The target is a YraN family protein from Rhodanobacteraceae.

Target sequence: MRAAGALFEQRACAELQRAGLKLLDRNYTTRYGEIDLVMLDRDTVAFVEVRHRLTNSHGHAATTVTASKQRKLVQTAELWLATHPYYGNHPCRFDVVSYDGPVDRAEMAWWKQAFDAM

Starting minibinder: MEEEKPSKRLIKYLKREYGEKVKKIKSEKEIKKLAKEVVKADFGGKEEYFPIVVSGIRYAVKEFREQ

Here is the predicted structure of the unmutated complex.
């Protein structure tokens, strides 16, 4: 895990917790990929990808998750659910938290359900 | 003491990805050996997943014997 990436993941976790979400897991890694944060939003498990870009590359593009990345995230989330059976029947979604700009003044955006999945 | 019950998702996954090895298991020692392999290969080597993976393999073994 890169140091700058860890900084933004910690910031995202804090901001999501301020919004009322509960941290369930972080840096969940499987052979298929990794998920930066797993959060509980009421009854919904949110699998969160955290991104940082030095320059804004046109808002929508910053939240676009490629089909290849989507498949990896879904497979990884399935294993998380498989090993956390209490949450197995909870609704779930995939979110993106983006940070645009220099590390010391990056602008945060939170995109709920950035793509359709599970 | 008490075995944590594995999810149906986990059992299905183990049967799909490790079915050939699961079918050959004859002992608890072999279950634990496969569980270490699975945790290392699939779950980043995080030992916290070892108990639930052991349980999942036990259930997968039972399901194959019942077919």
């Amino acid at each position: 895990m890169r140091a700058a990436g860890a900084l933004f993941e910690q910031r995202a976790c804090a901001e999501l917790q301020r919004a009322g979400l509960k941290l369930l897991d972080r840096n969940y890694t499987t052979r298929y990929g990794e998920i930066d944060l797993v959060m509980l939003d009421r009854d919904t498990v949110a699998f969160v990808e955290v991104r940082h870009r030095l320059t804004n590359s046109h808002g929508h593009a910053a939240t676009t998750v490629t089909a290849s990345k989507q498949r990896k995230l879904v497979q990884t989330a399935e294993l998380w659910l498989a090993t956390h059976p209490y949450y197995g029947n909870h609704p779930c979604r995939f979110d993106v938290v983006s940070y645009d700009g220099p590390v010391d003044r990056a602008e945060m955006a939170w995109w709920k359900q950035a793509f359709d999945a599970m | 003491m008490e075995e944590e019950k594995p999810s149906k998702r986990l059992i299905k996954y183990l049967k799909r990805e490790y079915g050939e090895k699961v079918k050959k298991i004859k002992s608890e020692k072999e279950i634990k050996k496969l569980a270490k392999e699975v945790v290392k290969a699939d779950f980043g080597g995080k030992e916290e997943y070892f108990p639930i993976v052991v349980s999942g393999i036990r259930y997968a073994v039972k399901e194959f014997r019942e077919q």

Every structure and outcome here was computed rather than measured, so each statement about binding reflects how a predicted interface was rated.

The first step combined R9N, Y13E and D42A in the binder, and predicted affinity was lower. In the starting design, Arg9 on the first helix formed a salt bridge with target Glu78, rested against Leu81 and Ala82, and hydrogen-bonded to the backbone of Gly88. Binder Tyr13 lay against target Tyr32 and Leu79, while Asp42 on the second helix held target Arg31 through a salt bridge and a backbone hydrogen bond. The variant could not be placed reliably, perhaps because it lost both charge pairs and an aromatic ring together.

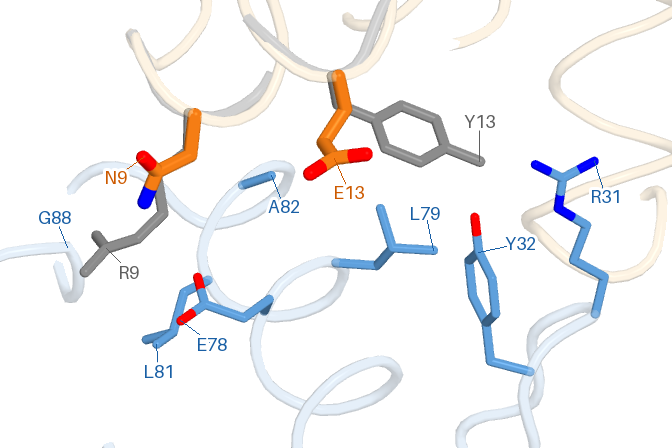
R9N and Y13E laid onto the earlier pose near target Tyr32, Glu78 and Leu79, with old side chains gray, new ones orange and target residues blue. Throughout, dashed lines are the polar contacts of just the one model drawn; a bond that most other predictions lack is treated as absent in the text.

Step 2 made S7K, L10V and A41R, and it ranked worse than the starting design. The binder's loop residue Ser7 had hydrogen-bonded to the backbone of target Ala82, and Leu10 had leaned on that same alanine. Binder Ala41 had grazed target Arg31, so an arginine there may have met repulsion. No dependable pose emerged to show which mutation mattered.

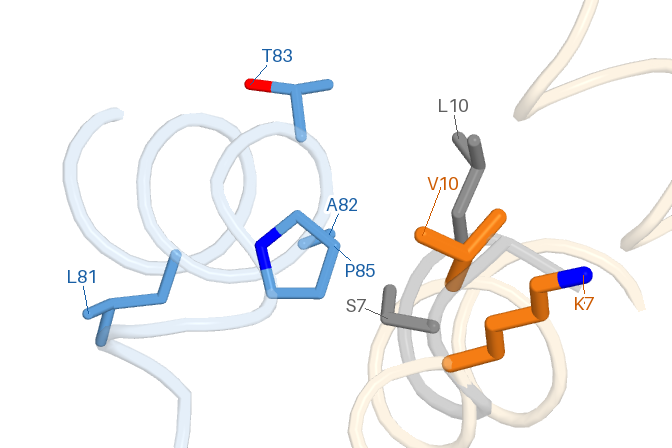
S7K and L10V beside target Leu81, Ala82, Thr83 and Pro85.

Step 3 was E17Q alone, and predicted affinity was essentially unchanged. Glu17, on the binder's first helix, had formed a salt bridge with target Arg31, whereas the neutral glutamine only brushed Arg31 and Tyr32. That bridge seemed dispensable, possibly because binder Asp42 also paired with the arginine. The starting design remained the running best.

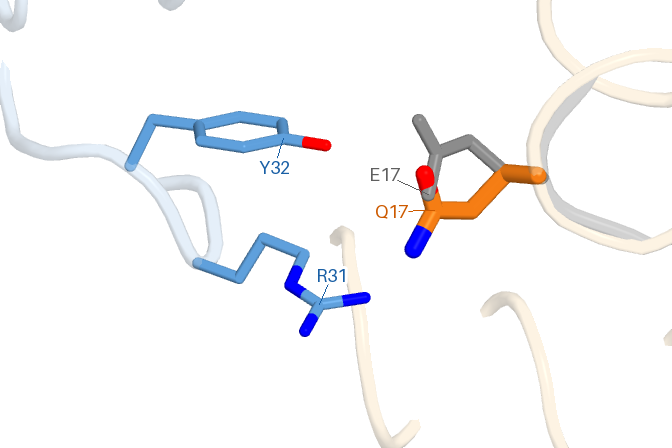
E17Q next to target Arg31 and Tyr32.

With Y49D in step 4, the modelled interaction got much stronger. Tyr49, on the binder's third helix, had pressed against target Thr83, and the aspartate hardly reached it. Less contact does not explain such a gain, although a small polar side chain may have been easier to fit there than a bulky ring. This design became the running best.

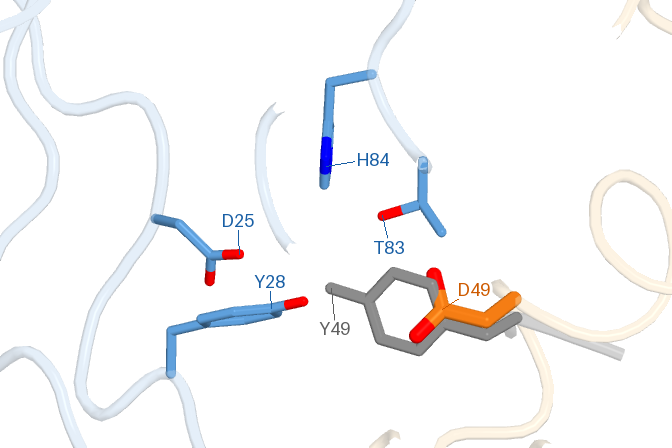
Y49D with target Asp25, Tyr28, Thr83 and His84.

Step 5 paired R9G with G44D and underperformed badly in silico. Glycine at binder position 9 removed the side chain that had reached target Glu78, Leu81, Ala82 and Gly88, and glycine also tends to loosen helices. Gly44, in a binder loop, had only skimmed target Thr29, but its flexibility may have helped the loop turn. The variant's position on the target was uncertain, and the two effects could not be separated.

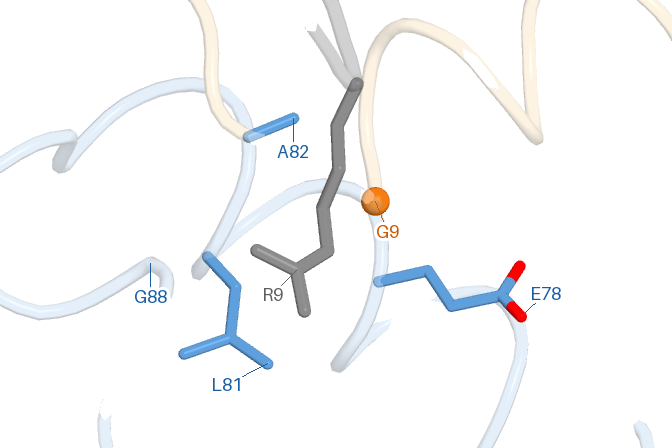
R9G facing target Glu78, Leu81, Ala82 and Gly88.

D42A and F43M came together in step 6, which ranked far worse than the running best. Alanine could not reproduce the salt bridge from binder Asp42 to target Arg31. Next door, Phe43 had sat against target Leu79 and Thr83, and methionine, though hydrophobic, lacks its flat, rigid ring. Either loss might explain why no convincing complex was predicted.

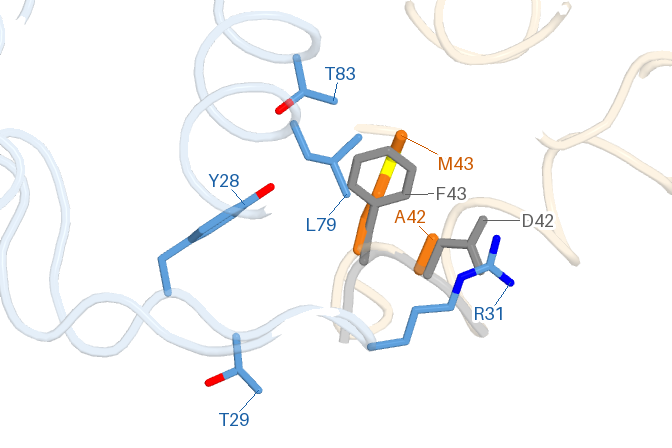
D42A and F43M near target Arg31, Leu79 and Thr83.

Step 7 introduced E17N, F43H and I52G, and predicted affinity was far lower, with no trustworthy pose. Binder Phe43 and the third helix's Ile52 had both covered target Thr83. Histidine is more polar than phenylalanine, and glycine offers no side chain for packing. Since the bridge from binder Glu17 to target Arg31 had been expendable in step 3, these hydrophobic losses were the likelier cause.

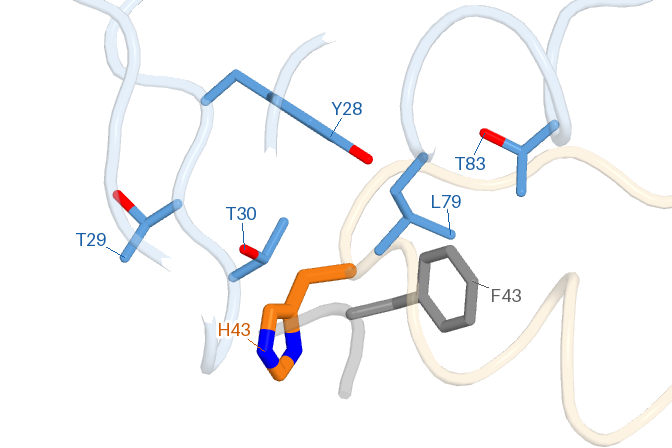
F43H among target Tyr28, Thr30, Leu79 and Thr83.

In step 8, L10F and I52M made the modelled interaction much weaker. Binder Leu10 had contacted target Ala82, and Ile52 had contacted the neighboring Thr83. Both replacements were hydrophobic, yet the binder no longer settled into a reliable position. Shape may therefore have mattered, either against the target helix or within the binder's own fold.

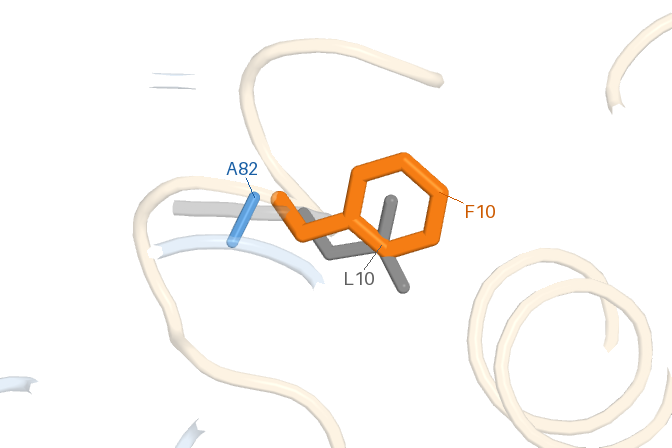
L10F laid onto the earlier pose beside target Ala82.

Step 9 brought in E28L, A41E and K46R, and it outperformed the running best in silico. In a binder loop, Lys46 had only flirted with target Asp25, Asn27, Tyr28 and Thr29. Arg46 formed a salt bridge with Asp25 and lay against Tyr28, a natural fit for a flat, positively charged group. Binder Asp49 also settled against target Thr83.

On the binder's second helix, position 28 made no lasting target contact before or after, and Glu41 grazed target Arg31 as alanine had. The arginine was the most plausible source of the gain, though it was not tested alone. All three mutations were carried forward.

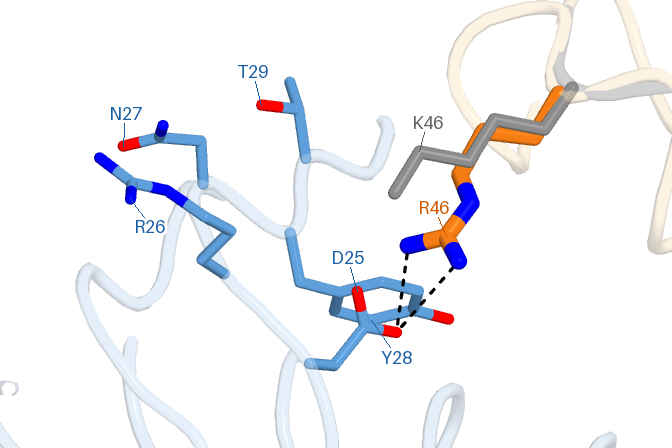
K46R with target Asp25, Asn27, Tyr28 and Thr29.

K5V, R9A and F43D made up step 10, and the design ranked far worse. Binder Lys5, in the opening loop, had scarcely met target Pro85, but the other positions were closely engaged. Ala9 could not pair with target Glu78, and Asp43 put a charge where a ring had met target Leu79 and Thr83. These losses probably outweighed the change at position 5, although the pose was too uncertain to tell.

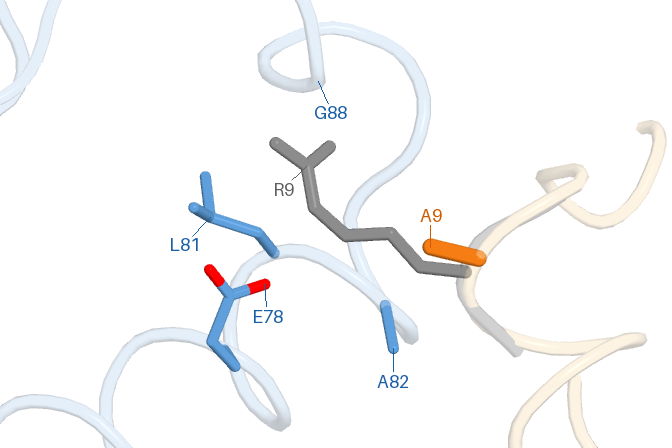
R9A laid onto the earlier pose near target Glu78, Leu81, Ala82 and Gly88.

Step 11 tried Y13F, D42G and R46A, and predicted affinity dropped steeply. The last two removed the binder side chains that had formed salt bridges with target Arg31 and Asp25. Phe13 retained the ring that had met target Leu79 and lacked only the hydroxyl. With no credible complex and so much else altered, its own effect remained unknown.

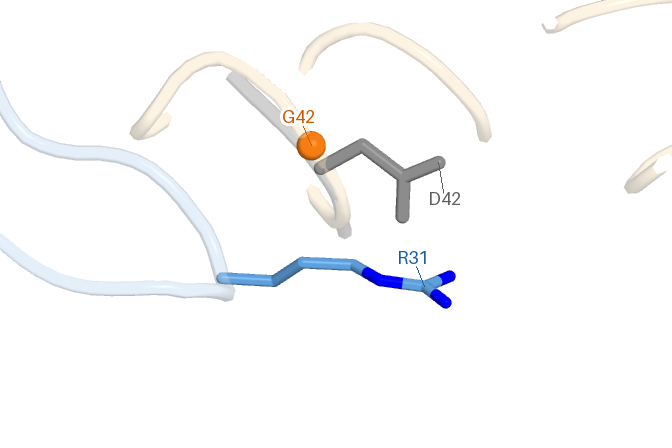
D42G laid onto the earlier pose beside target Arg31.

For E4R with F43Q in step 12, the modelled interaction was much weaker. Binder Glu4, in the opening loop, had rested on target Pro85, and arginine reversed its charge. Glutamine replaced the Phe43 ring with a polar amide, presumably a poor partner for target Leu79. As with the other variants that changed Phe43, no reliable pose was found, but each had carried additional mutations.

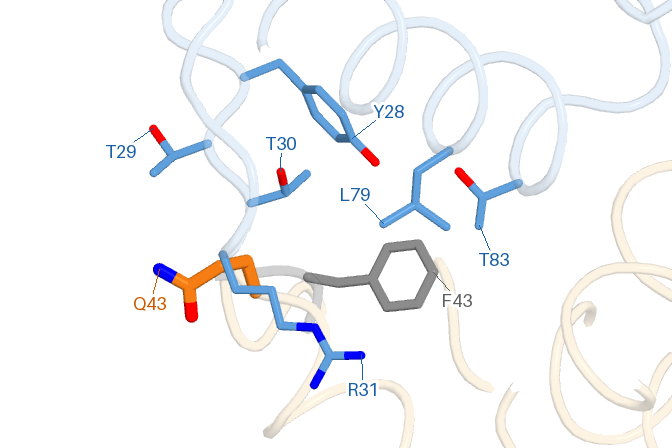
F43Q near target Tyr28, Arg31, Leu79 and Thr83.

Step 13, V61A, ranked about level with the running best. Neither valine nor alanine at this spot on the binder's third helix kept any contact with the target, which fitted the neutral result. The mutation was not retained.

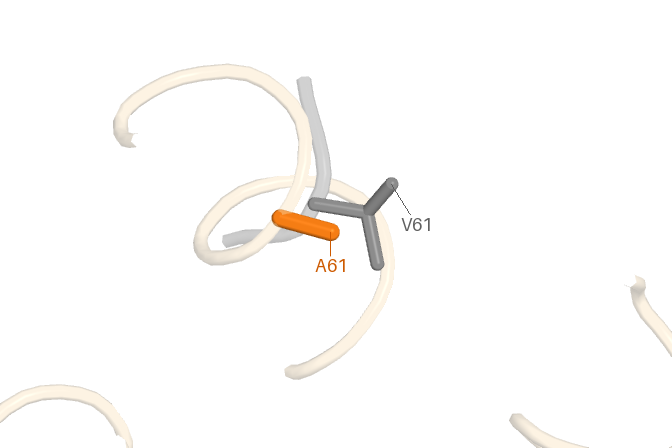
V61A, with no target residue close enough to be drawn.

Y13L on its own, in step 14, underperformed by a wide margin in silico. Binder Tyr13 had lain against target Leu79, and leucine did so too, so the contacts did not account for the drop. Hydrophobicity alone was apparently insufficient, and tyrosine's broad ring, its hydroxyl or both may have contributed.

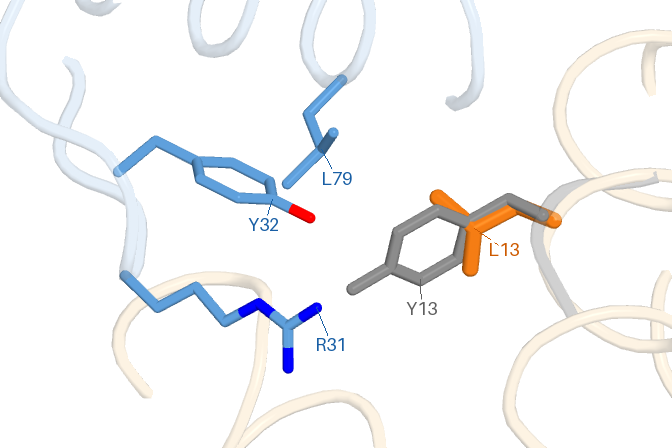
Y13L beside target Arg31, Tyr32 and Leu79.

Step 15 combined Y13V and D49L, and predicted affinity was far lower. Valine offered target Leu79 even less side chain than the leucine just tried at binder position 13. Leu49 replaced the small, charged aspartate that had touched target Thr83. The variant could not be positioned with confidence, and given step 14, losing the tyrosine might have been enough.

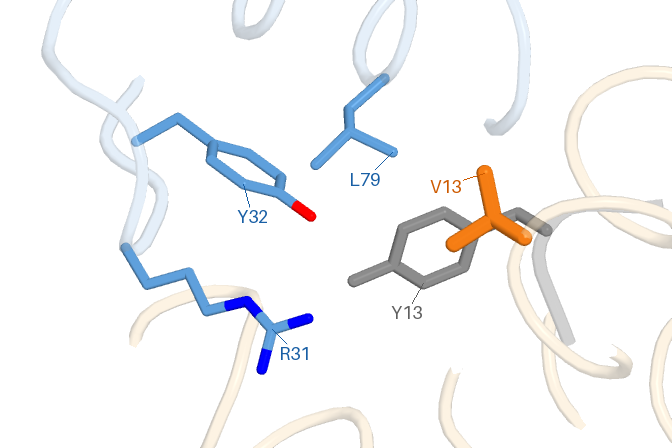
Y13V near target Arg31, Tyr32 and Leu79.

S7R and R9E, in step 16, ranked far below the running best. Binder Arg7 kept serine's packing on target Ala82 and Pro85 and reached the backbone of Gly88, but lost the hydrogen bond to Ala82. Glu9 merely brushed Ala82, giving up the salt bridge with target Glu78 and the packing on Leu81. Binder Asp49 also slipped off target Thr83. An arginine two positions away apparently could not stand in for Arg9, and an acid near Glu78 may have added repulsion.

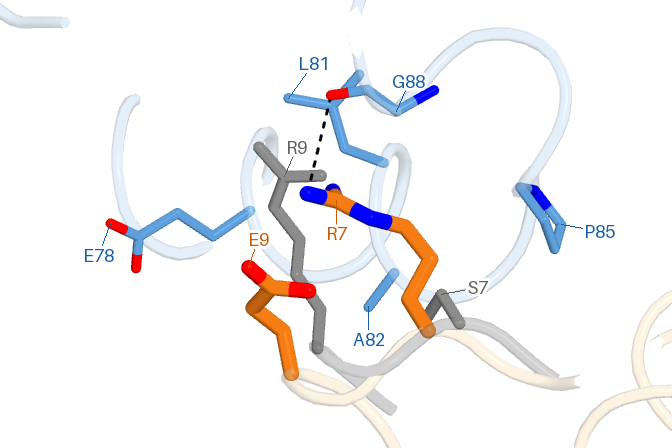
S7R and R9E with target Glu78, Leu81, Ala82, Pro85 and Gly88.

Step 17 made K29E and I31A, and the modelled interaction got stronger. Both positions lay on the binder's second helix, and neither held a steady contact with the target before or after. The contacts left the gain unexplained, though an indirect effect on the binder's fold or charge was possible. The pair joined the running best.

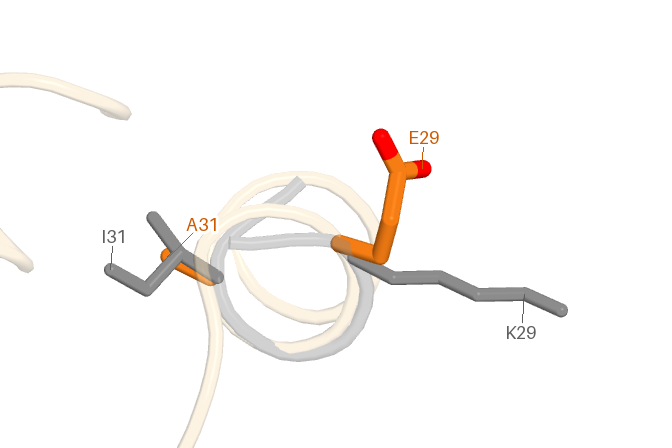
K29E and I31A, with no target residue within drawing range.

K36R, in step 18, made no real difference to predicted affinity. It exchanged one positive side chain for another on the binder's second helix, and neither engaged the target in a sustained way. The running best kept its lysine.

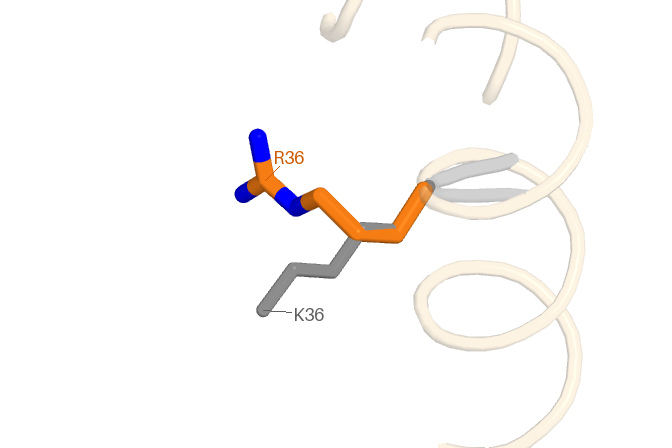
K36R, with no target residue near enough to show.

The best design overall came from step 17 and carried E28L, K29E, I31A, A41E, K46R and Y49D. It ranked far better than the start, and its interface was predicted with confidence.

Final sequence: MEEEKPSKRLIKYLKREYGEKVKKIKSLEEAKKLAKEVVKEDFGGREEDFPIVVSGIRYAVKEFREQ

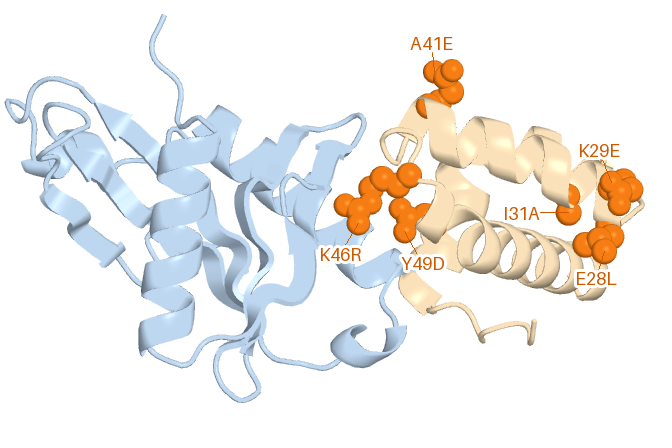
The whole final complex, with the target pale blue, the binder pale orange and side chains that differ from the start as orange spheres.

Against this target, the predictions favored hydrophobic packing on the helical patch of Leu79, Ala82 and Thr83, supplied by binder Tyr13, Leu10, Phe43 and Ile52. Binder Ser7 added a hydrogen bond to the backbone of Ala82. Around that patch they favored complementary charges: binder Arg9 for target Glu78, Asp42 for target Arg31, and Arg46 for target Asp25 and the adjacent Tyr28. The clearest single-mutation evidence was for tyrosine over leucine at binder position 13 and aspartate over tyrosine at 49, while the charge at 17 appeared optional.

The predictions disfavored designs that stripped out Arg9 or Asp42, replaced the Phe43 ring, or reshaped Leu10 and Ile52, although those mutations always came in combinations. One possible mismatch remained untested: binder Glu48 sat close to the like charge of target Asp25.